Designing a minibinder for a four-helix bundle copper-binding protein

How does a small protein grip a surface that is oily in places and charged in others? The target, a four-helix bundle copper-binding protein from Nocardia, presents helices on which leucine, isoleucine and alanine lie among arginines and acidic residues. A binder must make enough favorable contacts to repay the cost of stripping water from any charges it covers.

Target sequence: MPDPTFQRTIDHLLRCHRTCRHQIHADPDPGATHVDRRHTAMLTDVSELSRHTADLLDRDSPWAAWLCELTRDACIDLAEQCEQYGERACADICRATALACALIAPSTLPQNS

Starting binder sequence: DEESFEIYMEAVLAVVEAGKKPSEDQKKILRRIKEKVEEEYEESGDDKEIEEFIEKVEKILGE

A model of the two together, with the target as the first chain:
């Protein structure tokens, strides 16, 4: 059976995919801040990265760990954007997904954003 | 919400089940999750489940 860590990560990634898609379809509050194109593009990017990362993990792709590294970082950035727009569900799933991906991502160099 | 807390719990369980010392990247994310849970979920009252989650994360962080 696959490593339980992989299965939990796949589950988070699929949930992240769906949540980001739902957020894209949700309108921002009328008269609040304008959701610029960059936020919508980031939602789209993370949604697509999450789906693909889940697929790679599911088939035990040798590229899965590297995509987890990218998805981890993208999720961290998107979570901060989501908080600025009051999009709590998306921010929470992105943070949880980032943690799950970090378990699989290859060892990274010392933190240097 | 209740779903958001469950999502965090499941992610932290994955760290525990891995049984390895967390990396610096994982610790950074765990600290952020702890901060958000403290800020957003503790203000809803004295929830022992939330307190237990935070203690578990602190043990993982070694703090």
């Amino acid at each position: 059976m696959p490593d339980p860590t992989f299965q939990r990560t796949i589950d988070h990634l699929l949930r992240c995919h769906r949540t980001c898609r739902h957020q894209i379809h949700a309108d921002p509050d009328p008269g609040a801040t304008h959701v610029d194109r960059r936020h919508t593009a980031m939602l789209t990017d993370v949604s697509e990265l999450s789906r693909h990362t889940a697929d790679l993990l599911d088939r035990d792709s040798p590229w899965a760990a590297w995509l987890c590294e990218l998805t981890r970082d993208a999720c961290i950035d998107l979570a901060e954007q989501c908080e600025q727009y009051g999009e709590r569900a998306c921010a929470d799933i992105c943070r949880a997904t980032a943690l799950a991906c970090a378990l699989i991502a290859p060892s990274t160099l010392p933190q240097n954003s | 919400d209740e779903e958001s807390f469950e999502i965090y719990m499941e992610a932290v369980l994955a760290v525990v089940e891995a049984g390895k010392k967390p990396s610096e990247d994982q610790k950074k994310i765990l600290r952020r999750i702890k901060e958000k849970v403290e800020e957003e979920y503790e203000e809803s009252g004295d929830d022992k489940e939330i307190e237990e989650f935070i203690e578990k994360v602190e043990k993982i962080l070694g703090e």

The binder has 63 residues and faces the target with its first two helices. None of these binders has been made or tested, so every structure and binding outcome is a prediction. Each candidate introduces replacements into the working design, meaning the best design so far, and is compared with it. Replacements are always in the binder, and target residues are identified as such.

1. Problem: After D25A, does binding to the target go down? Solution: No, it is predicted to stay about level. On helix 2, D25 forms a salt bridge, a pairing of opposite charges, with target R72 and a hydrogen bond with target T108. Alanine gives up both and only grazes the arginine. These links apparently add little, perhaps because water competes for them. The working design keeps D25.

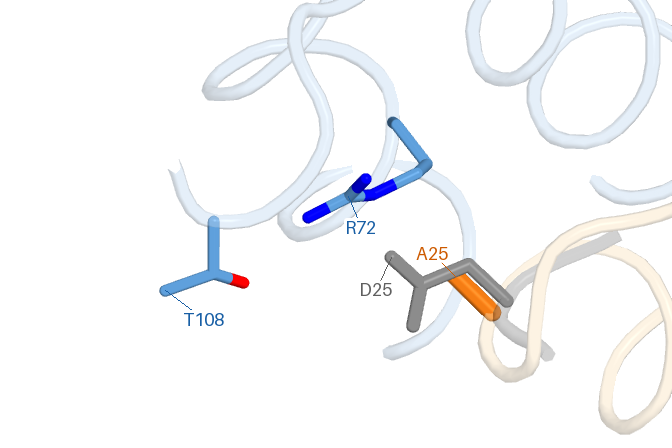
D25A beside target R72 and T108, with the old side chain gray, the new one orange and target residues blue. These views use one predicted model apiece and draw its polar contacts as dashes; some don't hold up in repeat predictions, and the text doesn't count them.

2. Problem: Could R32E boost affinity for the target? Solution: No, it lowers predicted affinity. R32, on helix 2, pairs with target E80 and rests against target R95. Glutamate loses the bridge and hardly reaches that arginine. On helix 1, I7 and A11 lose some packing, although Y8 gains a hydrogen bond to target R95. A negative charge facing target E80 is a plausible cause, and R32 stays.

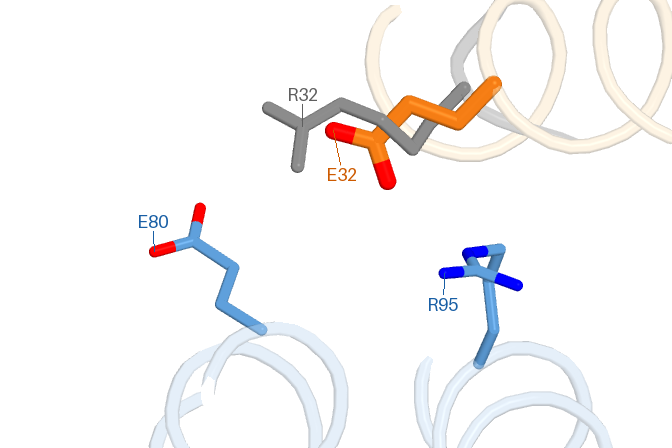
R32E with target E80 and R95.

3. Problem: Does binding get worse or better with E10H and A14E? Solution: Much worse, by prediction. On helix 1, histidine loses the faint contact that E10 has with target R8 and H12, while E14 lies against target R8 as alanine does, without forming a salt bridge. Binder I7 loses its backbone hydrogen bond to target H12, and both I7 and Y8 lose packing. A new bridge from R32 to target E83 evidently fails to compensate. Neither replacement can be blamed alone, and both are dropped.

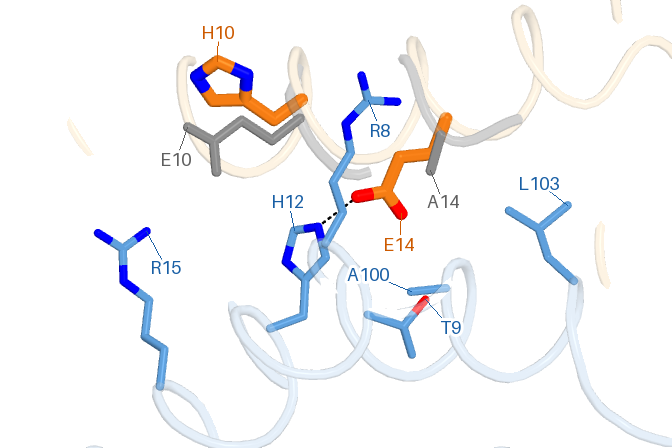
E10H and A14E with target residues including R8, H12 and R15.

4. Problem: True or false: with Q26E and K36M, the candidate binds less well than the working design? Solution: True, it is predicted to bind less well. On helix 2, Q26 touches target L99, A102 and L103, and glutamate loses the last of these. Methionine removes the bridge from K36 to target E83, along with a close approach of like charges at target R95. Binder A14 and I33 also lose packing. The charge beside a nonpolar patch or the missing bridge could be responsible, and neither replacement is kept.

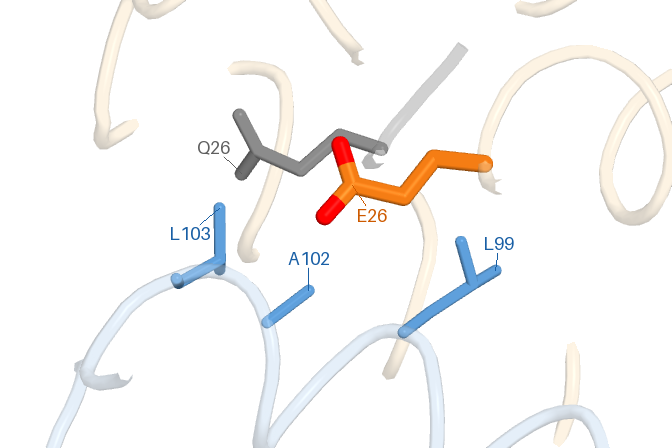
Q26E with target L99, A102 and L103.

5. Problem: After L30Y, does the binder attach better than before? Solution: No, it is expected to attach far less well. L30, on helix 2, sits against target L99, and with tyrosine the binder has no reliably modelled position on the target. The larger ring and its hydroxyl may not suit this leucine-to-leucine contact. L30 remains.

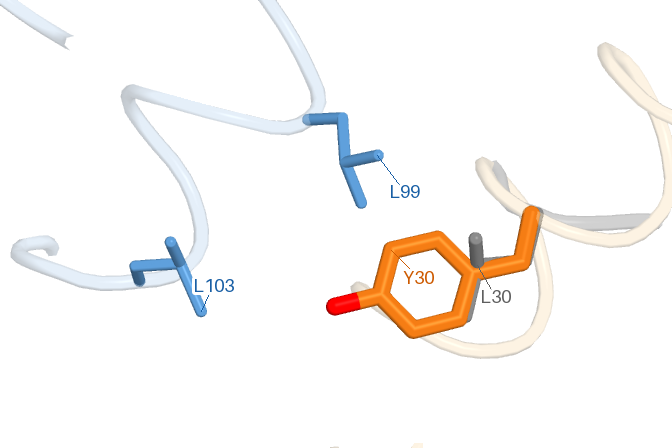
L30Y laid onto the earlier design's pose, with target L99 and L103.

6. Problem: Do Y8D and A11Q damage binding? Solution: They do; predicted binding suffers greatly. On helix 1, Y8 hydrogen-bonds to target D92 and lies across target D92, R95 and A96, while A11 nestles against target A96 and L99. The candidate's placement is too uncertain to read new contacts. Aspartate may repel target D92 and glutamine may crowd a small space, but their effects cannot be separated. Both are discarded.

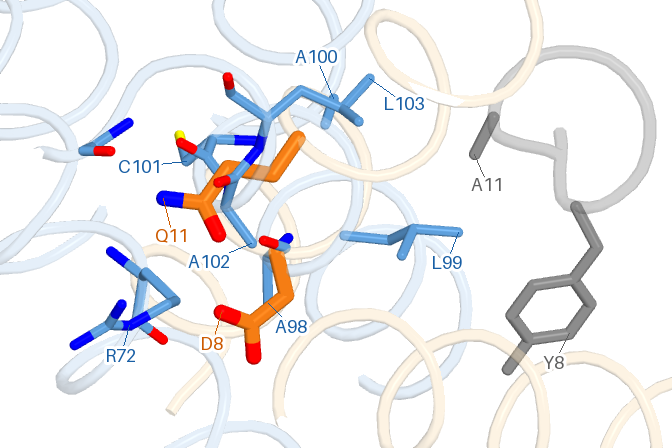
Y8D and A11Q laid onto the earlier design's pose, with target residues including A98, L99 and A102.

7. Problem: After R32Y, does binding go down? Solution: Yes, predicted binding falls sharply. Arginine's contacts with target E80 and R95 give way to a complex with no dependable arrangement. Tyrosine cannot form the salt bridge, and its rigid ring may fit poorly between these charged side chains, though no contacts are available to confirm that. The working design is unchanged.

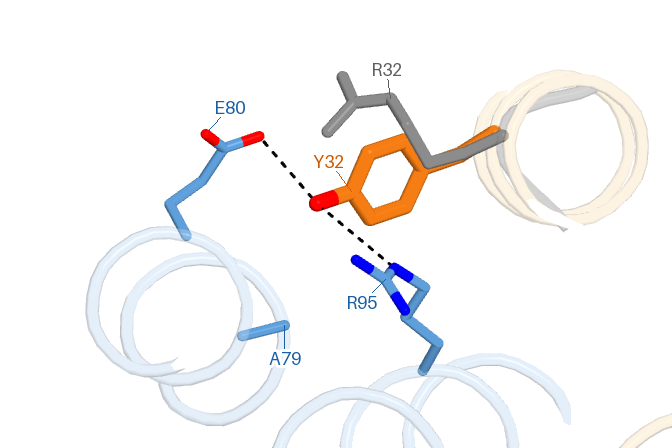
R32Y with target A79, E80 and R95.

8. Problem: Could R32K with E40D boost affinity? Solution: No, computed affinity stays about level. Lysine loses the bridge to target E80 and only brushes target R95. Farther along helix 2, the shorter D40 preserves the bridge that E40 makes to target R88. The link to target E80 therefore looks dispensable, suggesting that glutamate and tyrosine at position 32 bring problems of their own. The pair is not adopted.

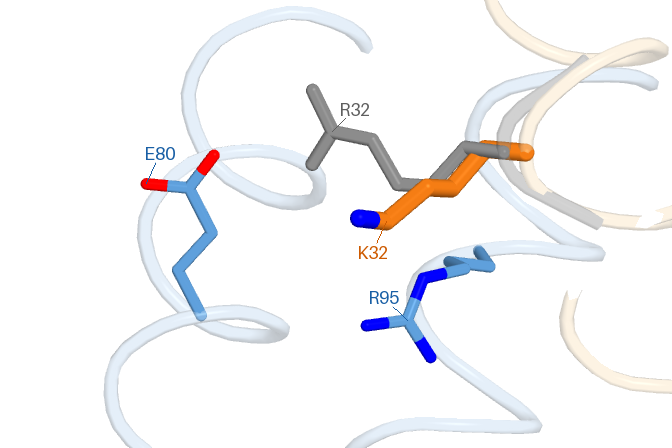
R32K with target E80 and R95.

9. Problem: Is binding worse or better with A11S and K36H? Solution: Far worse, according to the prediction. Serine puts a hydroxyl where A11 meets nonpolar target A96 and L99. Histidine, shorter than lysine and mostly neutral, is ill suited to keep the bridge to target E83. Either could matter, but no trustworthy bound structure emerges to distinguish them. A11 and K36 stay.

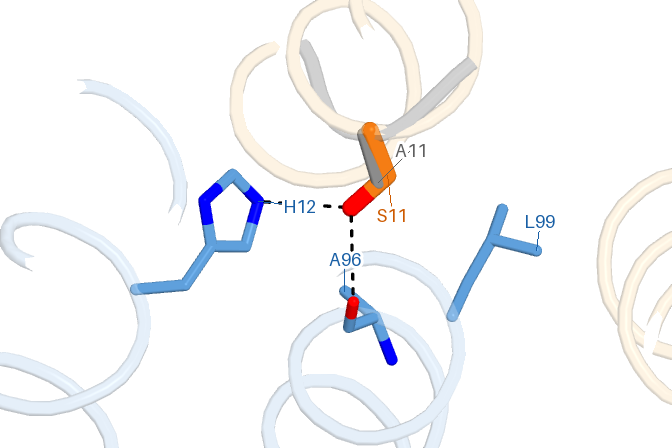
A11S with target H12, A96 and L99.

10. Problem: True or false: with I29W, the candidate no longer binds as well as the working design? Solution: True, it is predicted to bind much less well. From helix 2, I29 fits among target R72, I76, A98 and L99. With tryptophan the binder cannot be placed with confidence, probably because the double ring is too large for that hollow. I29 is retained.

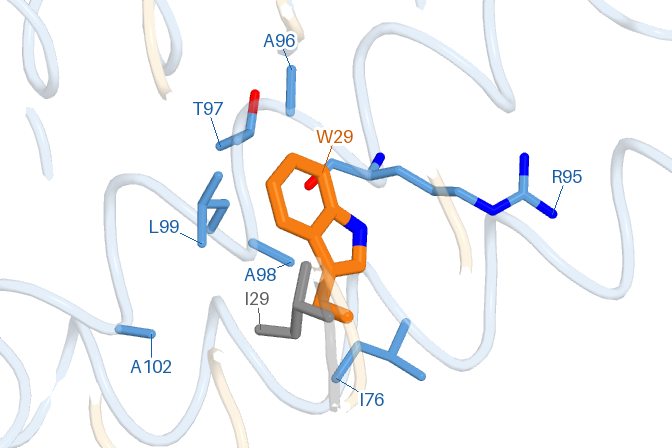
I29W laid onto the earlier design's pose, with target residues including I76, A98 and L99.

11. Problem: After A11M and A14Y, does the binder attach better? Solution: No, modelled attachment is far weaker. These helix 1 alanines lie close to the target, A11 against its A96 and L99 and A14 against its R8. Enlarging both leaves the binding geometry unresolved. The added bulk may hold the helices apart, though either replacement could dominate. Both alanines remain.

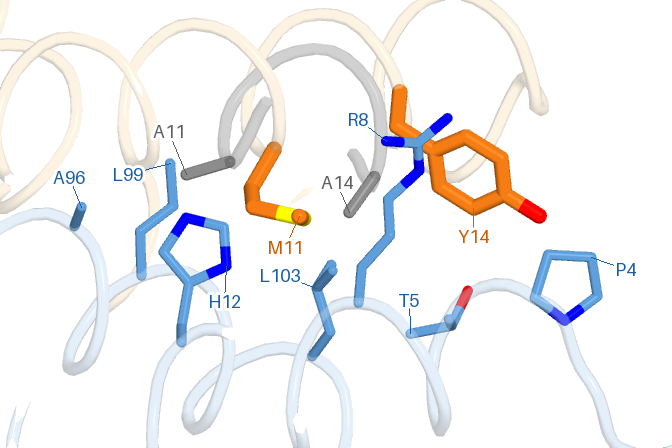
A11M and A14Y laid onto the earlier design's pose, with target residues including R8, A96 and L99.

12. Problem: Does Q26A damage binding? Solution: It doesn't; predicted binding improves. Glutamine lies against target L99, A102 and L103, whereas alanine only skims the first two. Reduced contact does not by itself explain a gain. One reading is that glutamine's polar amide sheds water beside this oily patch without finding a hydrogen-bond partner, a cost alanine avoids. Q26A joins the working design.

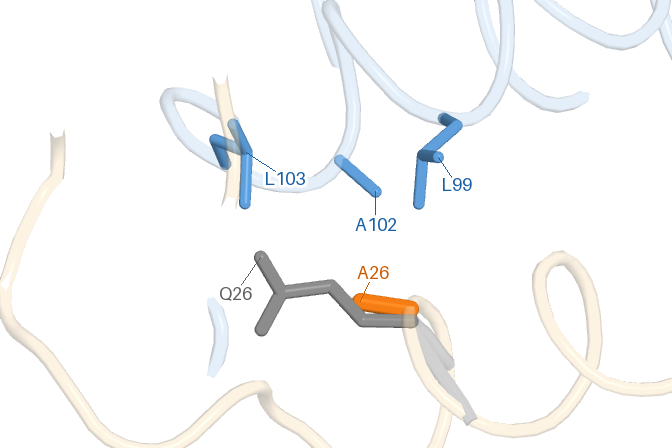
Q26A with target L99, A102 and L103.

13. Problem: After V12S and L30K, does binding go down? Solution: Yes, the predicted drop is large. V12 on helix 1 just reaches target L99, and L30 rests against it. With serine and lysine, no convincing docked arrangement appears. Polar groups around that leucine are a likely liability, consistent with L30Y, but lysine's share is not isolated. Neither replacement goes forward.

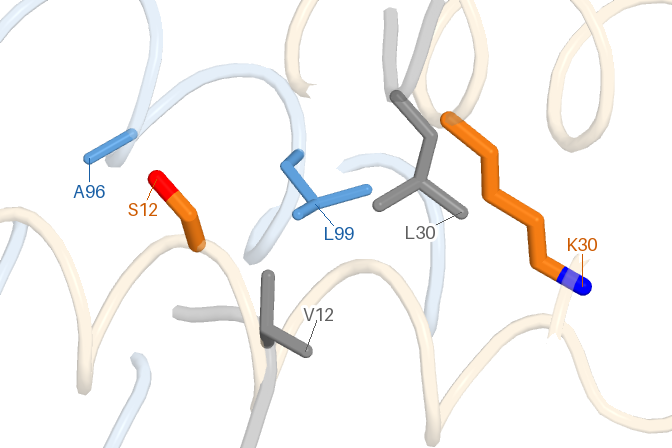
V12S and L30K laid onto the earlier design's pose, with target A96 and L99.

14. Problem: Could A26L with Y41T boost affinity? Solution: No, it is expected to stay about level. Leucine restores packing against target L99, A102 and L103, while position 41 on helix 2 makes no lasting target contact as either residue. Since the larger leucine is tolerated here, the benefit of Q26A seems to come from removing polarity more than bulk. The working design keeps A26 and Y41.

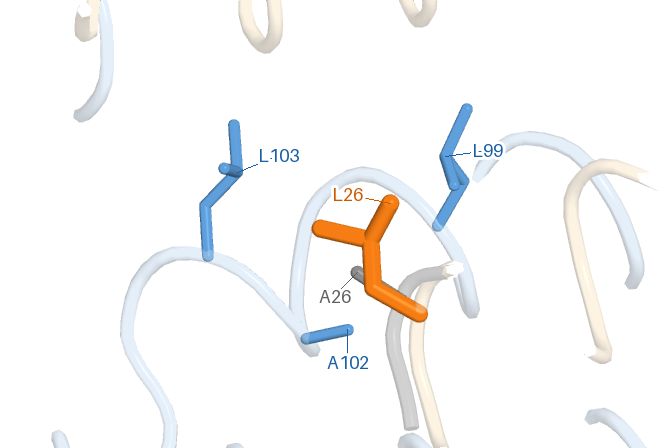
A26L with target L99, A102 and L103.

15. Problem: Does binding get worse or better with V15Y and S23V? Solution: Worse, the prediction says. On helix 1, Y15 keeps valine's contacts with target L99 and L103 and adds a hydrogen bond to the latter's backbone. In the loop, V23 reaches target S107, where serine has no steady partner. Binder A18 and K20 gain contact with target L103, but L13 leaves target R8, and R32 trades target E80 for E83. These contacts do not clearly explain the decline, and both replacements are dropped.

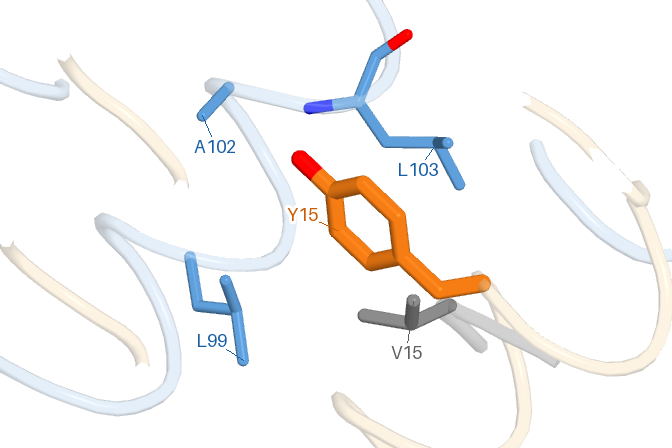
V15Y with target L99, A102 and L103.

16. Problem: True or false: with E10A and R32N, the candidate binds less well than the working design? Solution: False; it is predicted to bind about as well. In the current working design, E10 bridges to target R8 and R32 to target E80. Both bridges vanish, leaving only glancing contacts. Meanwhile Y8 gains a hydrogen bond to target R95, and L30 loses its packing against target L99. A small neutral polar residue seems acceptable at position 32, but the pair is not adopted.

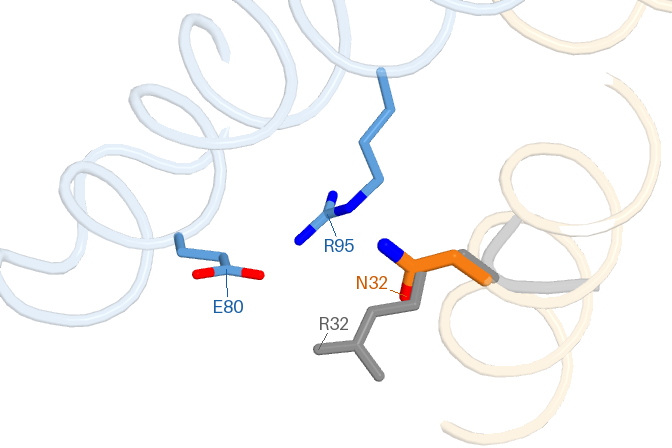
R32N with target E80 and R95.

17. Problem: After I7A and L13E, does the binder attach better than before? Solution: Yes, it is predicted to attach better. On helix 1, I7 has a backbone hydrogen bond to target H12 and leans on target I93 and A96, all of which alanine touches only lightly. E13 lies against target R8 as leucine does, and E10 moves its bridge from target R8 to R15. An extra negative charge may suit these arginines, or alanine may let the helix settle differently. Neither earns the credit alone, and both enter the working design.

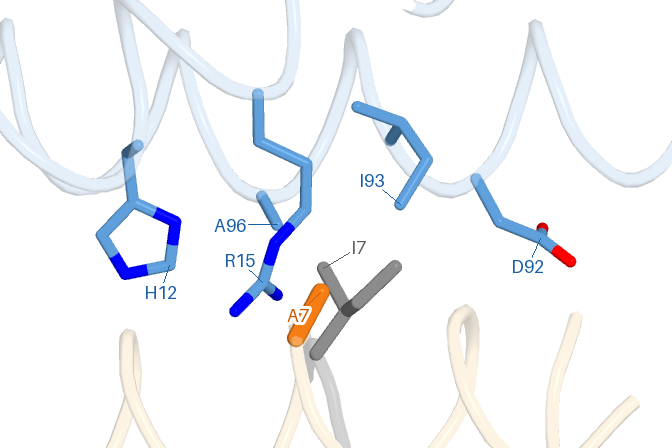
I7A with target H12, R15, D92, I93 and A96.

18. Problem: Does E40D damage binding? Solution: It doesn't; computed binding is about the same. E40 now rests against target R88 and lies near the like charge of target D92. Aspartate forms a salt bridge with that arginine and avoids the close approach. The tidier pairing brings no clear gain, perhaps because water screens these charges. E40 stays.

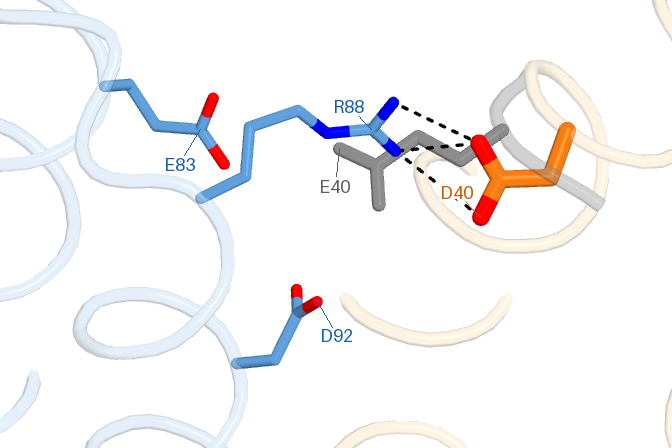
E40D with target E83, R88 and D92.

19. Problem: After D25A and R32K, does binding go down? Solution: No, predicted binding holds roughly level. A25 still touches target R72, and K32 still touches target R95, but the salt bridges to target R72 and E80 are both gone. This supports the inference that neither is essential. The working design is unchanged.

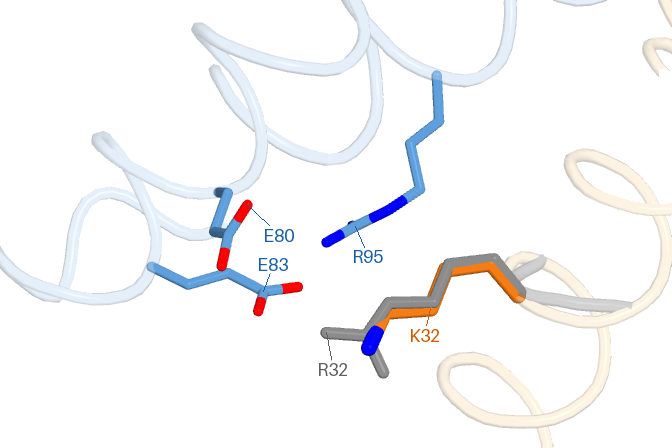
R32K with target E80, E83 and R95.

The best design overall carries I7A, L13E and Q26A. It is predicted to bind far better than the starting design, and its interface is modelled with confidence.

Final binder sequence: DEESFEAYMEAVEAVVEAGKKPSEDAKKILRRIKEKVEEEYEESGDDKEIEEFIEKVEKILGE

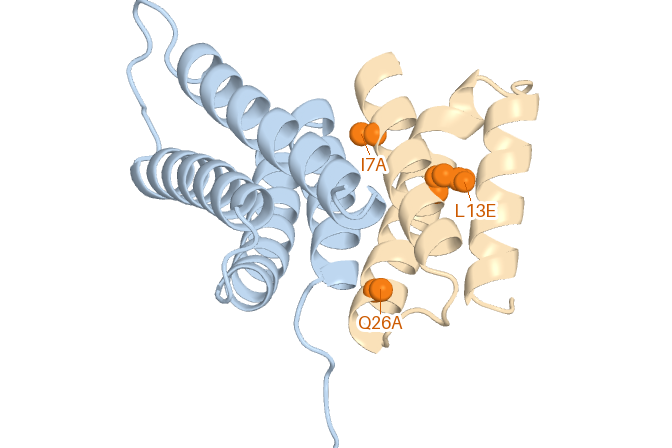
The whole final complex, with the target pale blue, the binder pale orange and the side chains changed by I7A, L13E and Q26A as orange spheres.

What does this target want from a binder? The predictions favor a closely fitted nonpolar core around target L99, built from binder A11, V15, I29, L30 and I33. The clearest evidence is for medium-sized aliphatic side chains at 29 and 30, where a single aromatic replacement is very costly. Paired replacements suggest keeping alanine at 11 and 14, valine at 15, and Y8 against target D92, R95 and A96. Position 26 favors a nonpolar residue, and alanine suffices.

Around that core, the predictions favor alanine at 7 together with glutamate at 13, in a helix whose E10, E13 and E17 face target R8 and R15. On helix 2, K36 pairs with target E83 and seems worth keeping, though it is never replaced alone. Either acid serves at 40, alanine can replace aspartate at 25, and position 32 accepts arginine or, in the pairs tried, lysine or asparagine. The predictions disfavor glutamate or tyrosine at 32, and bulky rings or polar groups in the oily core.